Nanobody mutations against a Flavobacteriaceae dihydroorotase

This site on dihydroorotase from Flavobacteriaceae mixes hydrophobic side chains with acidic and basic ones, spread over loops, strands and helices. A binder has to cover the nonpolar surface while paying as little as possible for stripping water from the charges nearby. All structures and outcomes here are computed predictions, and none has been measured in a laboratory.

Target sequence: MKTTIFTLLMCCFLSFSNYSQIASDQVKVGDTFTIAKVKMDNYEHIKFPRKNFIIKRGGIATYQNIVNQKVEITSLEEKKDGKIEATIQLKNGKYFFKSHKYIKVNLDEALKEKELI

Starting nanobody: EVQLVESGGRLVRTGGSLRLSCAASGFTDDIKSMGWFRQAPGKEREVVAAIHLYLGWATHASFVKGRFTISRDNAKNTVYLQMNSLKPEDTAVYYCAASKRSFTTKEEDFLYWGQGTQVTVSS

The predicted pose of the binder on its target:
């Protein structure tokens, strides 16, 4: 886990004594979101694996059990291109497609385009 | 075109509080962050605070030391600046600005600007 973004968030929280802290709606590790339904299951910013890779790991490449599921952020990282990448897992303890515990997300774009809500 | 409209600037006494609002309209789909800048007479414009519209991450200039708080609405179309414990040194025109970059405090990264709202803090 890269600590740069997490450190910035922790620095903000460490200034609580003067009401300088960020509102509770600030996105952080541990936050929960819902995978929204998108046209044709075409997720641009949630980096679901390709179908052939899911099948190679013994998974089931269908979005039926993914859409509307709750996910939890397990890590946040600022990438070199300035994008904010999150790692997510299903909150129900299951694997995405029965093959992947973790998925990467361009989080700020996914929230902007309402792929996560 | 993105249009930014500030409101809420007025005369207040030292120690008072004020809340500025900035509403964004037009083609706002490309905007990721917004900020507040201020310019006092004879001084260069300086960043006061900035916020990421979708992540809620914010930073504040050290000279406001927990007196000012930037926030955003649920629709991501409006940002606020809550200004507490106001000092005469806070007297300035306050500008709302918007950027396509995820997180920046650099004036050159803000492409869209409001016309400004005057805040005056009397002794």
């Amino acid at each position: 886990m890269k600590t740069t973004i997490f450190t910035l968030l922790m620095c903000c929280f460490l200034s609580f004594s003067n009401y300088s802290q960020i509102a509770s709606d600030q996105v952080k590790v541990g936050d929960t979101f819902t995978i929204a339904k998108v046209k044709m299951d075409n997720y641009e910013h949630i980096k679901f694996p390709r179908k052939n890779f899911i099948i190679k790991r013994g998974g089931i490449a269908t979005y039926q059990n993914i859409v509307n599921q709750k996910v939890e952020i397990t890590s946040l990282e600022e990438k070199k291109d300035g994008k904010i990448e999150a790692t997510i897992q299903l909150k129900n303890g299951k694997y995405f497609f029965k093959s992947h515990k973790y998925i990467k997300v361009n989080l700020d774009e996914a929230l902007k385009e309402k792929e996560l809500i | 075109e993105v249009q930014l409209v500030e409101s809420g600037g007025r005369l207040v006494r030292t120690g008072g509080s004020l809340r500025l609002s900035c509403a964004a309209s037009g083609f706002t789909d490309d905007i990721k962050s917004m900020g507040w800048f201020r310019q006092a007479p004879g001084k260069e414009r300086e960043v006061v605070a900035a916020i990421h519209l979708y992540l809620g991450w914010a930073t504040h200039a050290s000279f406001v030391k927990g007196r000012f708080t930037i926030s955003r609405d649920n629709a991501k179309n409006t940002v606020y600046l809550q200004m507490n414990s106001l000092k005469p040194e806070d007297t300035a025109v306050y500008y709302c600005a918007a950027s396509k970059r995820s997180f920046t405090t650099k004036e050159e990264d803000f492409l869209y600007w409001g016309q400004g709202t005057q805040v005056t803090v009397s002794s």

Residues are numbered sequentially along each chain, without an antibody numbering scheme. Each mutant is made from the running best, initially the starting nanobody, and compared with it.

1. Q: Binder Asp30, in CDR1, grazes target Lys112. What does D30N do? A: It is predicted to be tolerated, and the running best stays. Asn30 makes the same faint contact, suggesting that the charge matters little here.

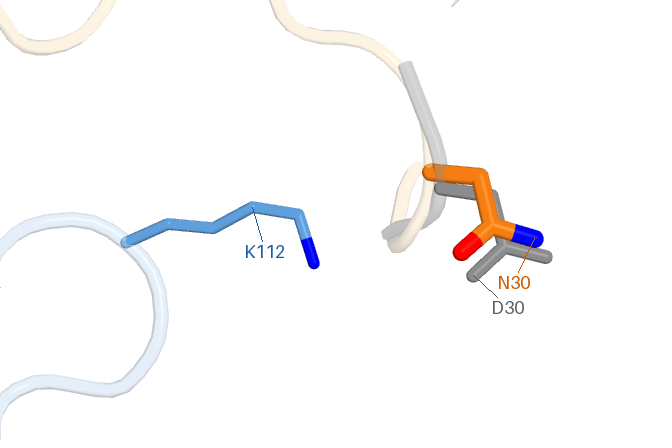
D30N beside target Lys112, with the old side chain gray, the new one orange and the target blue. Dashes in these pictures mark polar contacts in a single prediction; only those that persist from model to model count as bonds in the text.

2. Q: Binder Tyr54, in CDR2, rests against target Lys112. How does Y54I fare? A: Predicted binding is about the same, so Tyr54 stays. In a shifted pose, Ile54 meets target Asp108, Leu111 and Lys112, and binder His52 hydrogen-bonds to Asp108. An aromatic ring seems unnecessary here.

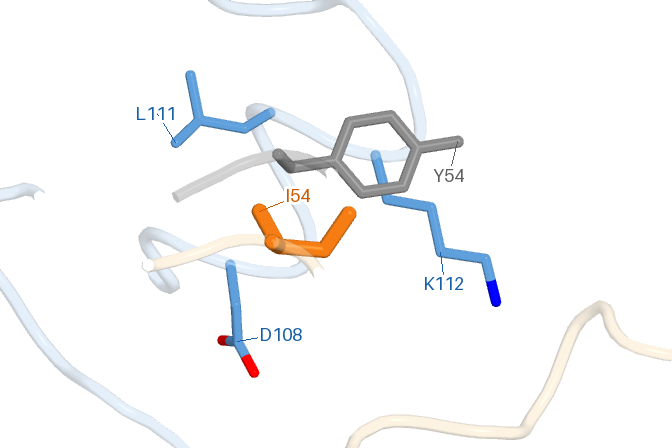
Y54I with target Asp108, Leu111 and Lys112.

3. Q: Binder Trp57, in CDR2, contacts target Gln26, Leu76 and Ile84 and hydrogen-bonds to the Val27 backbone. What follows from W57V? A: The mutant is expected to be a weaker binder and is dropped. It cannot be placed reliably on the target, but valine plausibly lacks the necessary reach and hydrogen-bond donor.

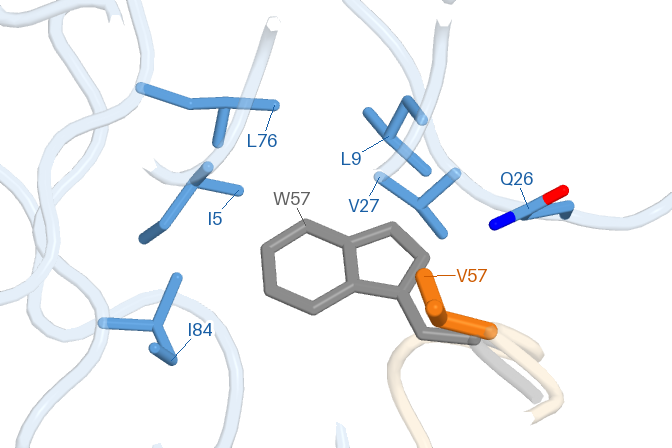
W57V laid onto the earlier pose, with target Gln26, Val27, Leu76 and Ile84.

4. Q: Binder Lys32, in CDR1, forms salt bridges with target Asp108 and Glu109, while CDR2's Ala58 brushes target Gln26. What do K32L and A58F do together? A: They are predicted to improve binding, and both enter the running best. Leu32 lies against target Lys83 and Asp108, and Phe58 against Gln26. Binder His52 gains a hydrogen bond to target Asp108, and binder Ser102 a backbone bond to target Gly82. These contacts may outweigh the lost salt bridges, though neither mutation can be credited alone.

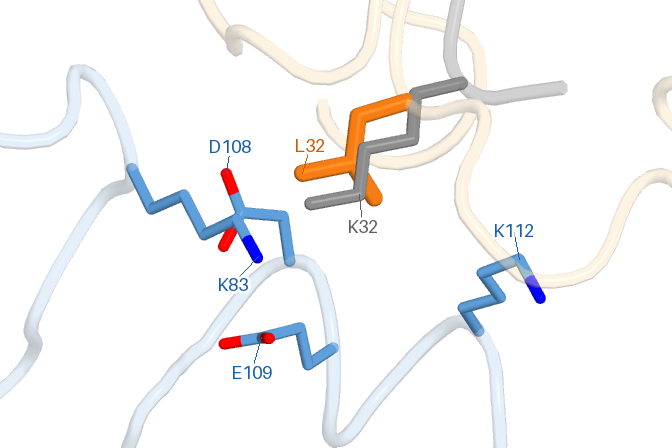
K32L with target Lys83, Asp108, Glu109 and Lys112.

5. Q: Binder Trp57 still touches target Gln26, Leu76, Ile84 and the Val27 backbone. What about W57R? A: This mutant is predicted to bind far more tightly and becomes the running best. The pose shifts, laying Arg57 along target Asp25, Gln26 and Val27, with a hydrogen bond to the Gln26 backbone and a salt bridge to Asp31. Binder Phe58 gains a backbone bond to target Asp25, while binder Leu55 trades its Val27 backbone bond and Ile84 contact for target Phe33 and Leu111. A long, positive donor probably suits this acidic stretch, despite target Lys28 nearby.

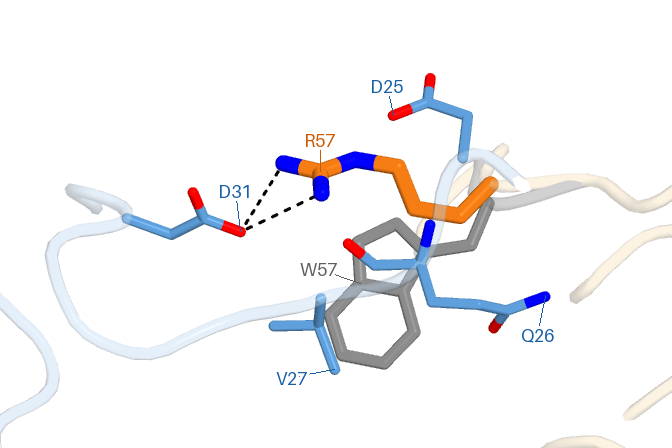
W57R in the new pose, with target Asp25, Gln26, Val27 and Asp31.

6. Q: Binder Phe58 leans on target Asp25 and pairs with its backbone, while binder Thr59 hydrogen-bonds to target Gln26. How do F58R and T59I fare? A: The pair is predicted to be very damaging and is discarded. Arg58 only skims Asp25, and Ile59 touches target Ile22, Ala23 and Gln26. Losing the hydrogen bonds may be the cause, but each mutation's share is unknown.

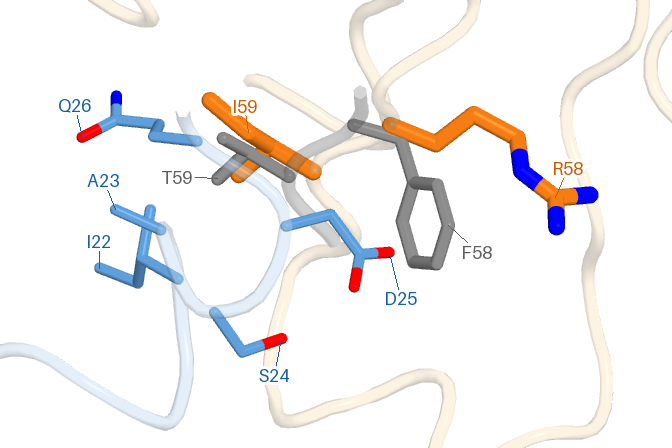
F58R and T59I with target Ile22, Ala23, Asp25 and Gln26.

7. Q: Binder Leu32 contacts target Lys83 and Asp108, and CDR3's Phe103 contacts target Val27 and Ile84. What happens with L32A and F103N? A: A much weaker binder is expected, so neither is kept. No trustworthy pose emerges. Both mutations remove hydrophobic surface, and either could be responsible.

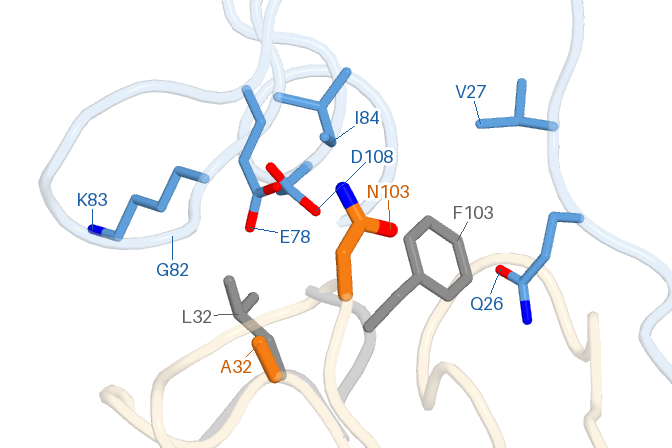
L32A and F103N laid onto the earlier pose, with target Val27, Lys83, Ile84 and Asp108.

8. Q: Binder Arg101, in CDR3, forms a salt bridge with target Glu78 and touches Gly82. What does R101S do? A: It is predicted to impair binding severely, and Arg101 stays. Ser101 hardly reaches Gly82. Elsewhere, binder Val47 meets target Ile22 and binder Phe58 stops leaning on target Asp25. The missing salt bridge is the likeliest cause.

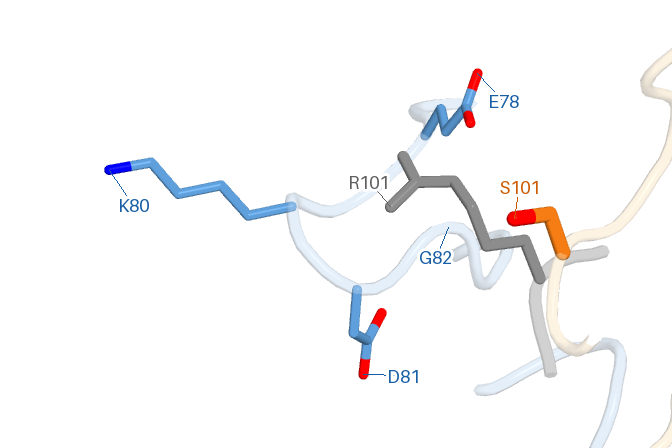
R101S with target Glu78, Lys80, Asp81 and Gly82.

9. Q: Binder Leu32 spans target Lys83 and Asp108. How does L32V compare? A: The mutant is predicted to bind more weakly and is set aside. Val32 keeps only Lys83, which suggests that leucine's extra length is useful for reaching Asp108.

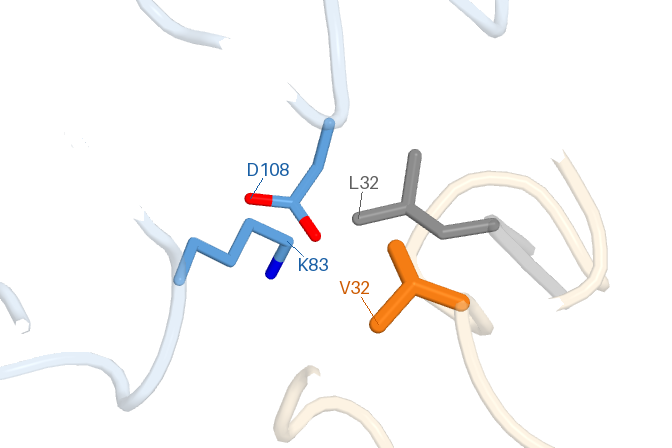
L32V with target Lys83 and Asp108.

10. Q: Binder Phe58 engages target Asp25, and binder Phe103 covers target Val27 and Ile84. What comes of F58R with F103Y? A: Together they are predicted to impair binding, and both are dropped. Arg58 keeps only the backbone bond to Asp25. Tyr103 leaves Ile84, touching target Gln26 and Val27 and bonding to the latter's backbone, while binder Thr59 loses its bond to Gln26. Poorer nonpolar packing may contribute, though the mutations cannot be separated.

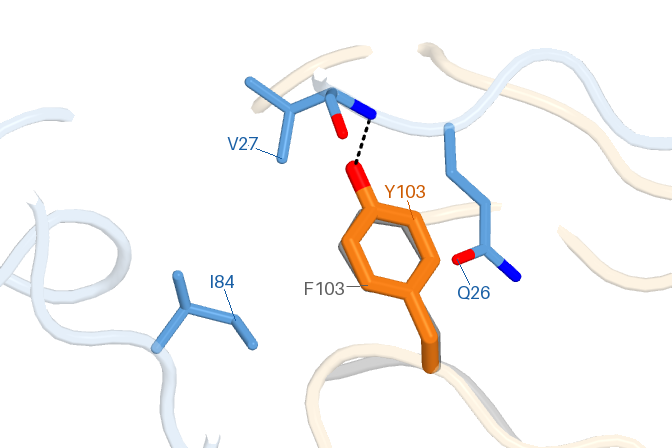
F103Y with target Gln26, Val27 and Ile84.

11. Q: Binder Tyr54 sits against target Lys112, and binder Phe58 against target Asp25. What do Y54D and F58H do? A: The mutant is expected to be a far weaker binder and is not kept. Its pose is too uncertain for contacts to explain the result or single out either mutation.

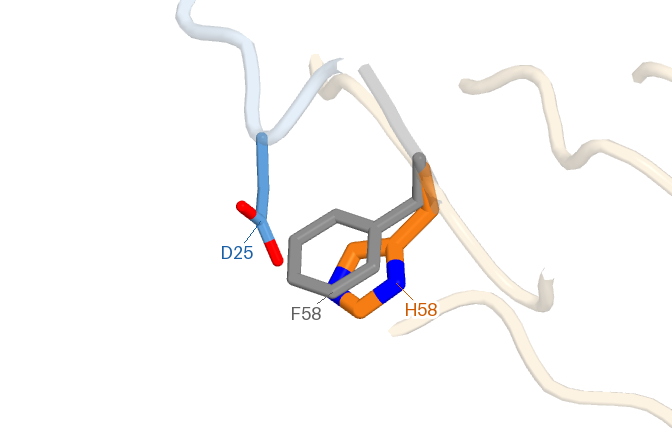
F58H laid onto the earlier pose, with target Asp25.

12. Q: Binder Arg57 runs along target Asp25 to Val27 and pairs with Asp31. How does R57Y fare? A: It is predicted to be highly damaging, so Arg57 remains. The pose shifts and Tyr57 touches only target Gln26, while binder Phe58 and Thr59 lose their hydrogen bonds. A neutral ring apparently cannot replace arginine's polar contacts.

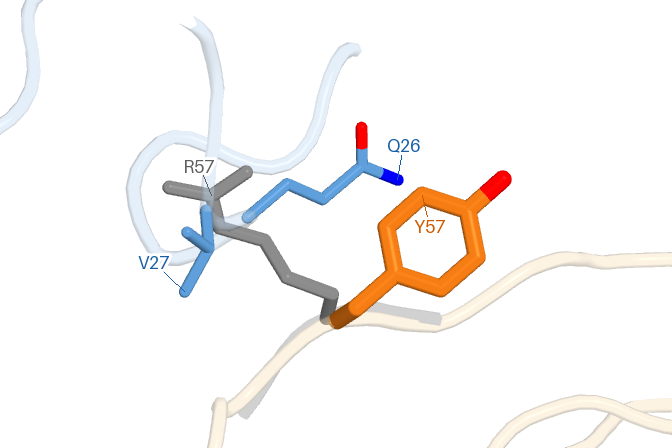
R57Y in the new pose, with target Gln26 and Val27.

13. Q: Binder Ser102, in CDR3, hydrogen-bonds to target Asp108 and the Gly82 backbone and touches Ile84. What follows from S102A? A: The mutant is predicted to bind much more weakly and is discarded. Ala102 makes only glancing contact with target Gly82, Lys83 and Asp108, and binder Arg101 comes off Gly82. As the mutation removes just a hydroxyl, that group probably anchors this part of CDR3.

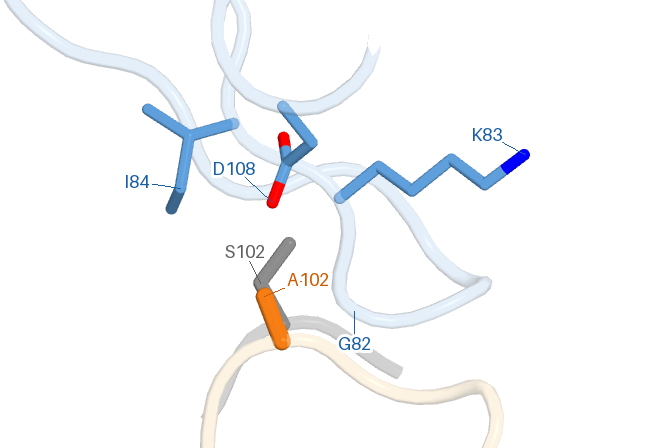
S102A with target Gly82, Lys83, Ile84 and Asp108.

14. Q: Binder Arg57 bonds to target Asp31 and the Gln26 backbone. What does R57N do? A: It is predicted to impair binding greatly and is not adopted. Asn57 touches target Asp25 and Gln26 and bonds to the Val27 backbone, but the salt bridge is gone and binder Leu55, Thr59 and Phe103 lose contacts. Polarity without arginine's length or charge seems insufficient.

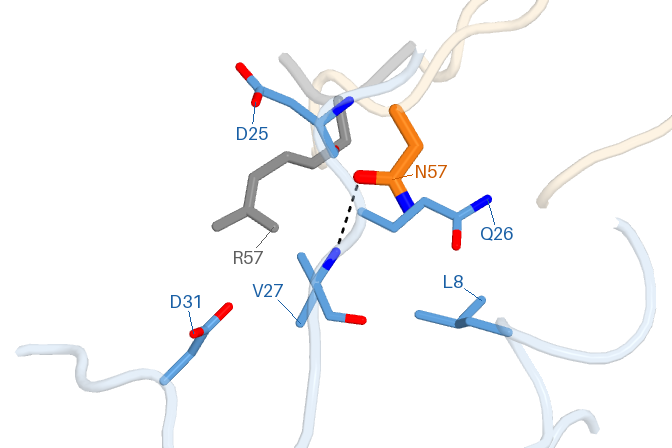
R57N with target Asp25, Gln26, Val27 and Asp31.

15. Q: Binder His52, in CDR2, hydrogen-bonds to target Asp108. What happens with H52S? A: The mutant is expected to be a stronger binder and becomes the running best. Ser52 scarcely meets Asp108, but the pose shifts. Binder Leu55 leaves target Phe33 and Leu111, regains its Val27 backbone bond and settles against Ile84 and Asp108, while binder Arg57 comes off target Asp25. The smaller residue may give Leu55 room to seat better.

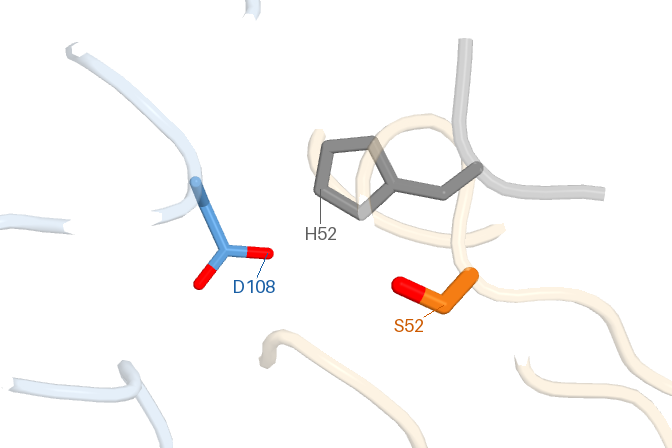
H52S with target Asp108.

16. Q: Binder Leu55 nestles among target Val27, Ile84, Leu107 and Asp108, and binder Gly56 brushes target Asp25 and Gln26. How do L55R and G56A fare? A: They are predicted to be severely damaging, and neither is kept. In a different pose, Arg55 forms a salt bridge with target Glu78 and Ala56 has no consistent partner. Arginine may be ill suited to the hydrophobic patch, though losing glycine's flexibility could also matter.

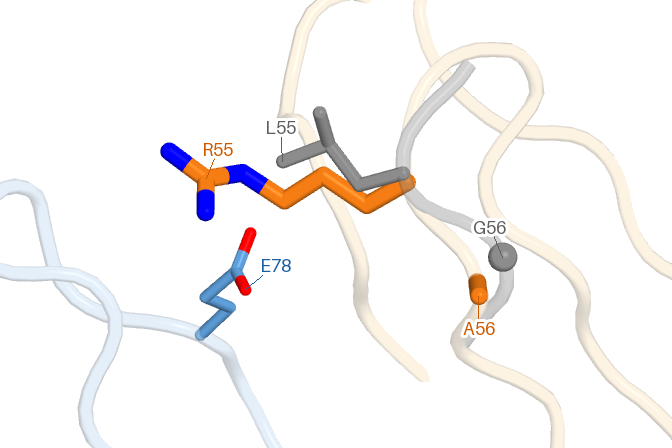
L55R and G56A in the new pose, with target Glu78.

17. Q: Binder Phe58 now rests on target Gln21 and Ala23. What about F58T? A: The mutation is predicted to be tolerated, leaving the running best unchanged. Thr58 makes no lasting target contact, so the ring appears dispensable in this design.

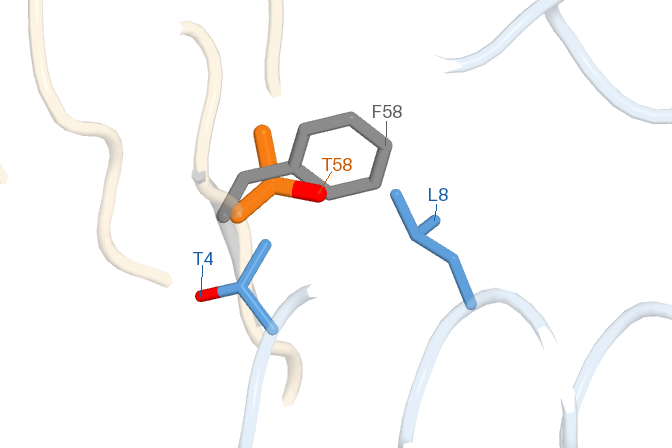
F58T in the new pose, with target Thr4 and Leu8.

18. Q: Binder Leu55 pairs with the backbone of target Val27 and contacts Ile84, Leu107 and Asp108. What does L55D do? A: This mutant is predicted to bind far more weakly and is dropped. Its placement is unreliable, but a carboxylate would probably be costly to bury among hydrophobic groups and beside Asp108.

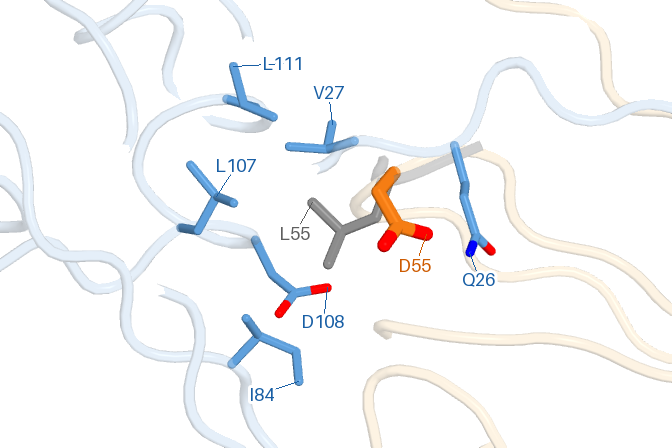
L55D laid onto the earlier pose, with target Val27, Ile84, Leu107 and Asp108.

19. Q: Binder Arg101 still pairs with target Glu78 and touches Gly82. How does R101S fare with binder Ser52 present? A: It is predicted to impair binding, less sharply than before, and Arg101 stays. Ser101 keeps the Gly82 contact, and binder Ser102 gains hydrogen bonds to the backbones of target Gly82 and Ile84. These may partly offset the lost salt bridge.

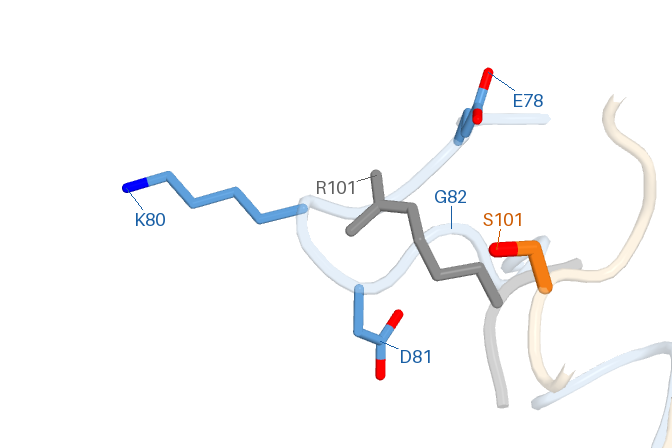
R101S with target Glu78, Lys80, Asp81 and Gly82.

The overall best is mutant 15, which carries K32L, H52S, W57R and A58F. It is predicted to bind far more tightly than the start, and its interface is modelled with confidence.

Its sequence: EVQLVESGGRLVRTGGSLRLSCAASGFTDDILSMGWFRQAPGKEREVVAAISLYLGRFTHASFVKGRFTISRDNAKNTVYLQMNSLKPEDTAVYYCAASKRSFTTKEEDFLYWGQGTQVTVSS

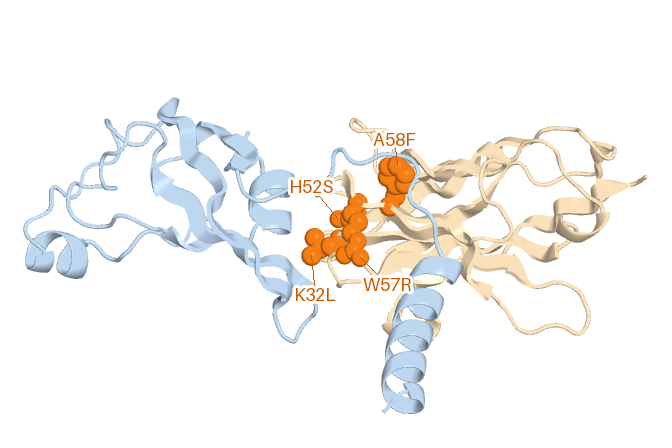
The final complex, with the target pale blue, the binder pale orange and side chains that differ from the start as orange spheres.

The predictions favor a hydrophobic anchor flanked by specific polar contacts. In CDR2, binder Leu55 covers target Val27, Ile84 and Leu107, apparently helped by a small serine at binder position 52. Arginine is the best residue tried at 57, although in the final pose it retains only its contact with target Gln26, so the earlier salt bridge may not fully explain its value. In CDR3, the predictions favor Arg101's positive charge facing target Glu78 and Ser102's hydroxyl facing target Asp108. In CDR1, leucine suits position 32 better than valine. Binder Val47, His60, Ser62 and Thr105 also meet target Ser17 to Ser20, but their importance is untested.

Binder positions 30, 54 and 58 each accept a substitution with little predicted change. The changes to avoid are an acid at 55, valine, tyrosine or asparagine at 57, a shorter side chain at 32, and removal of the charge at 101 or the hydroxyl at 102.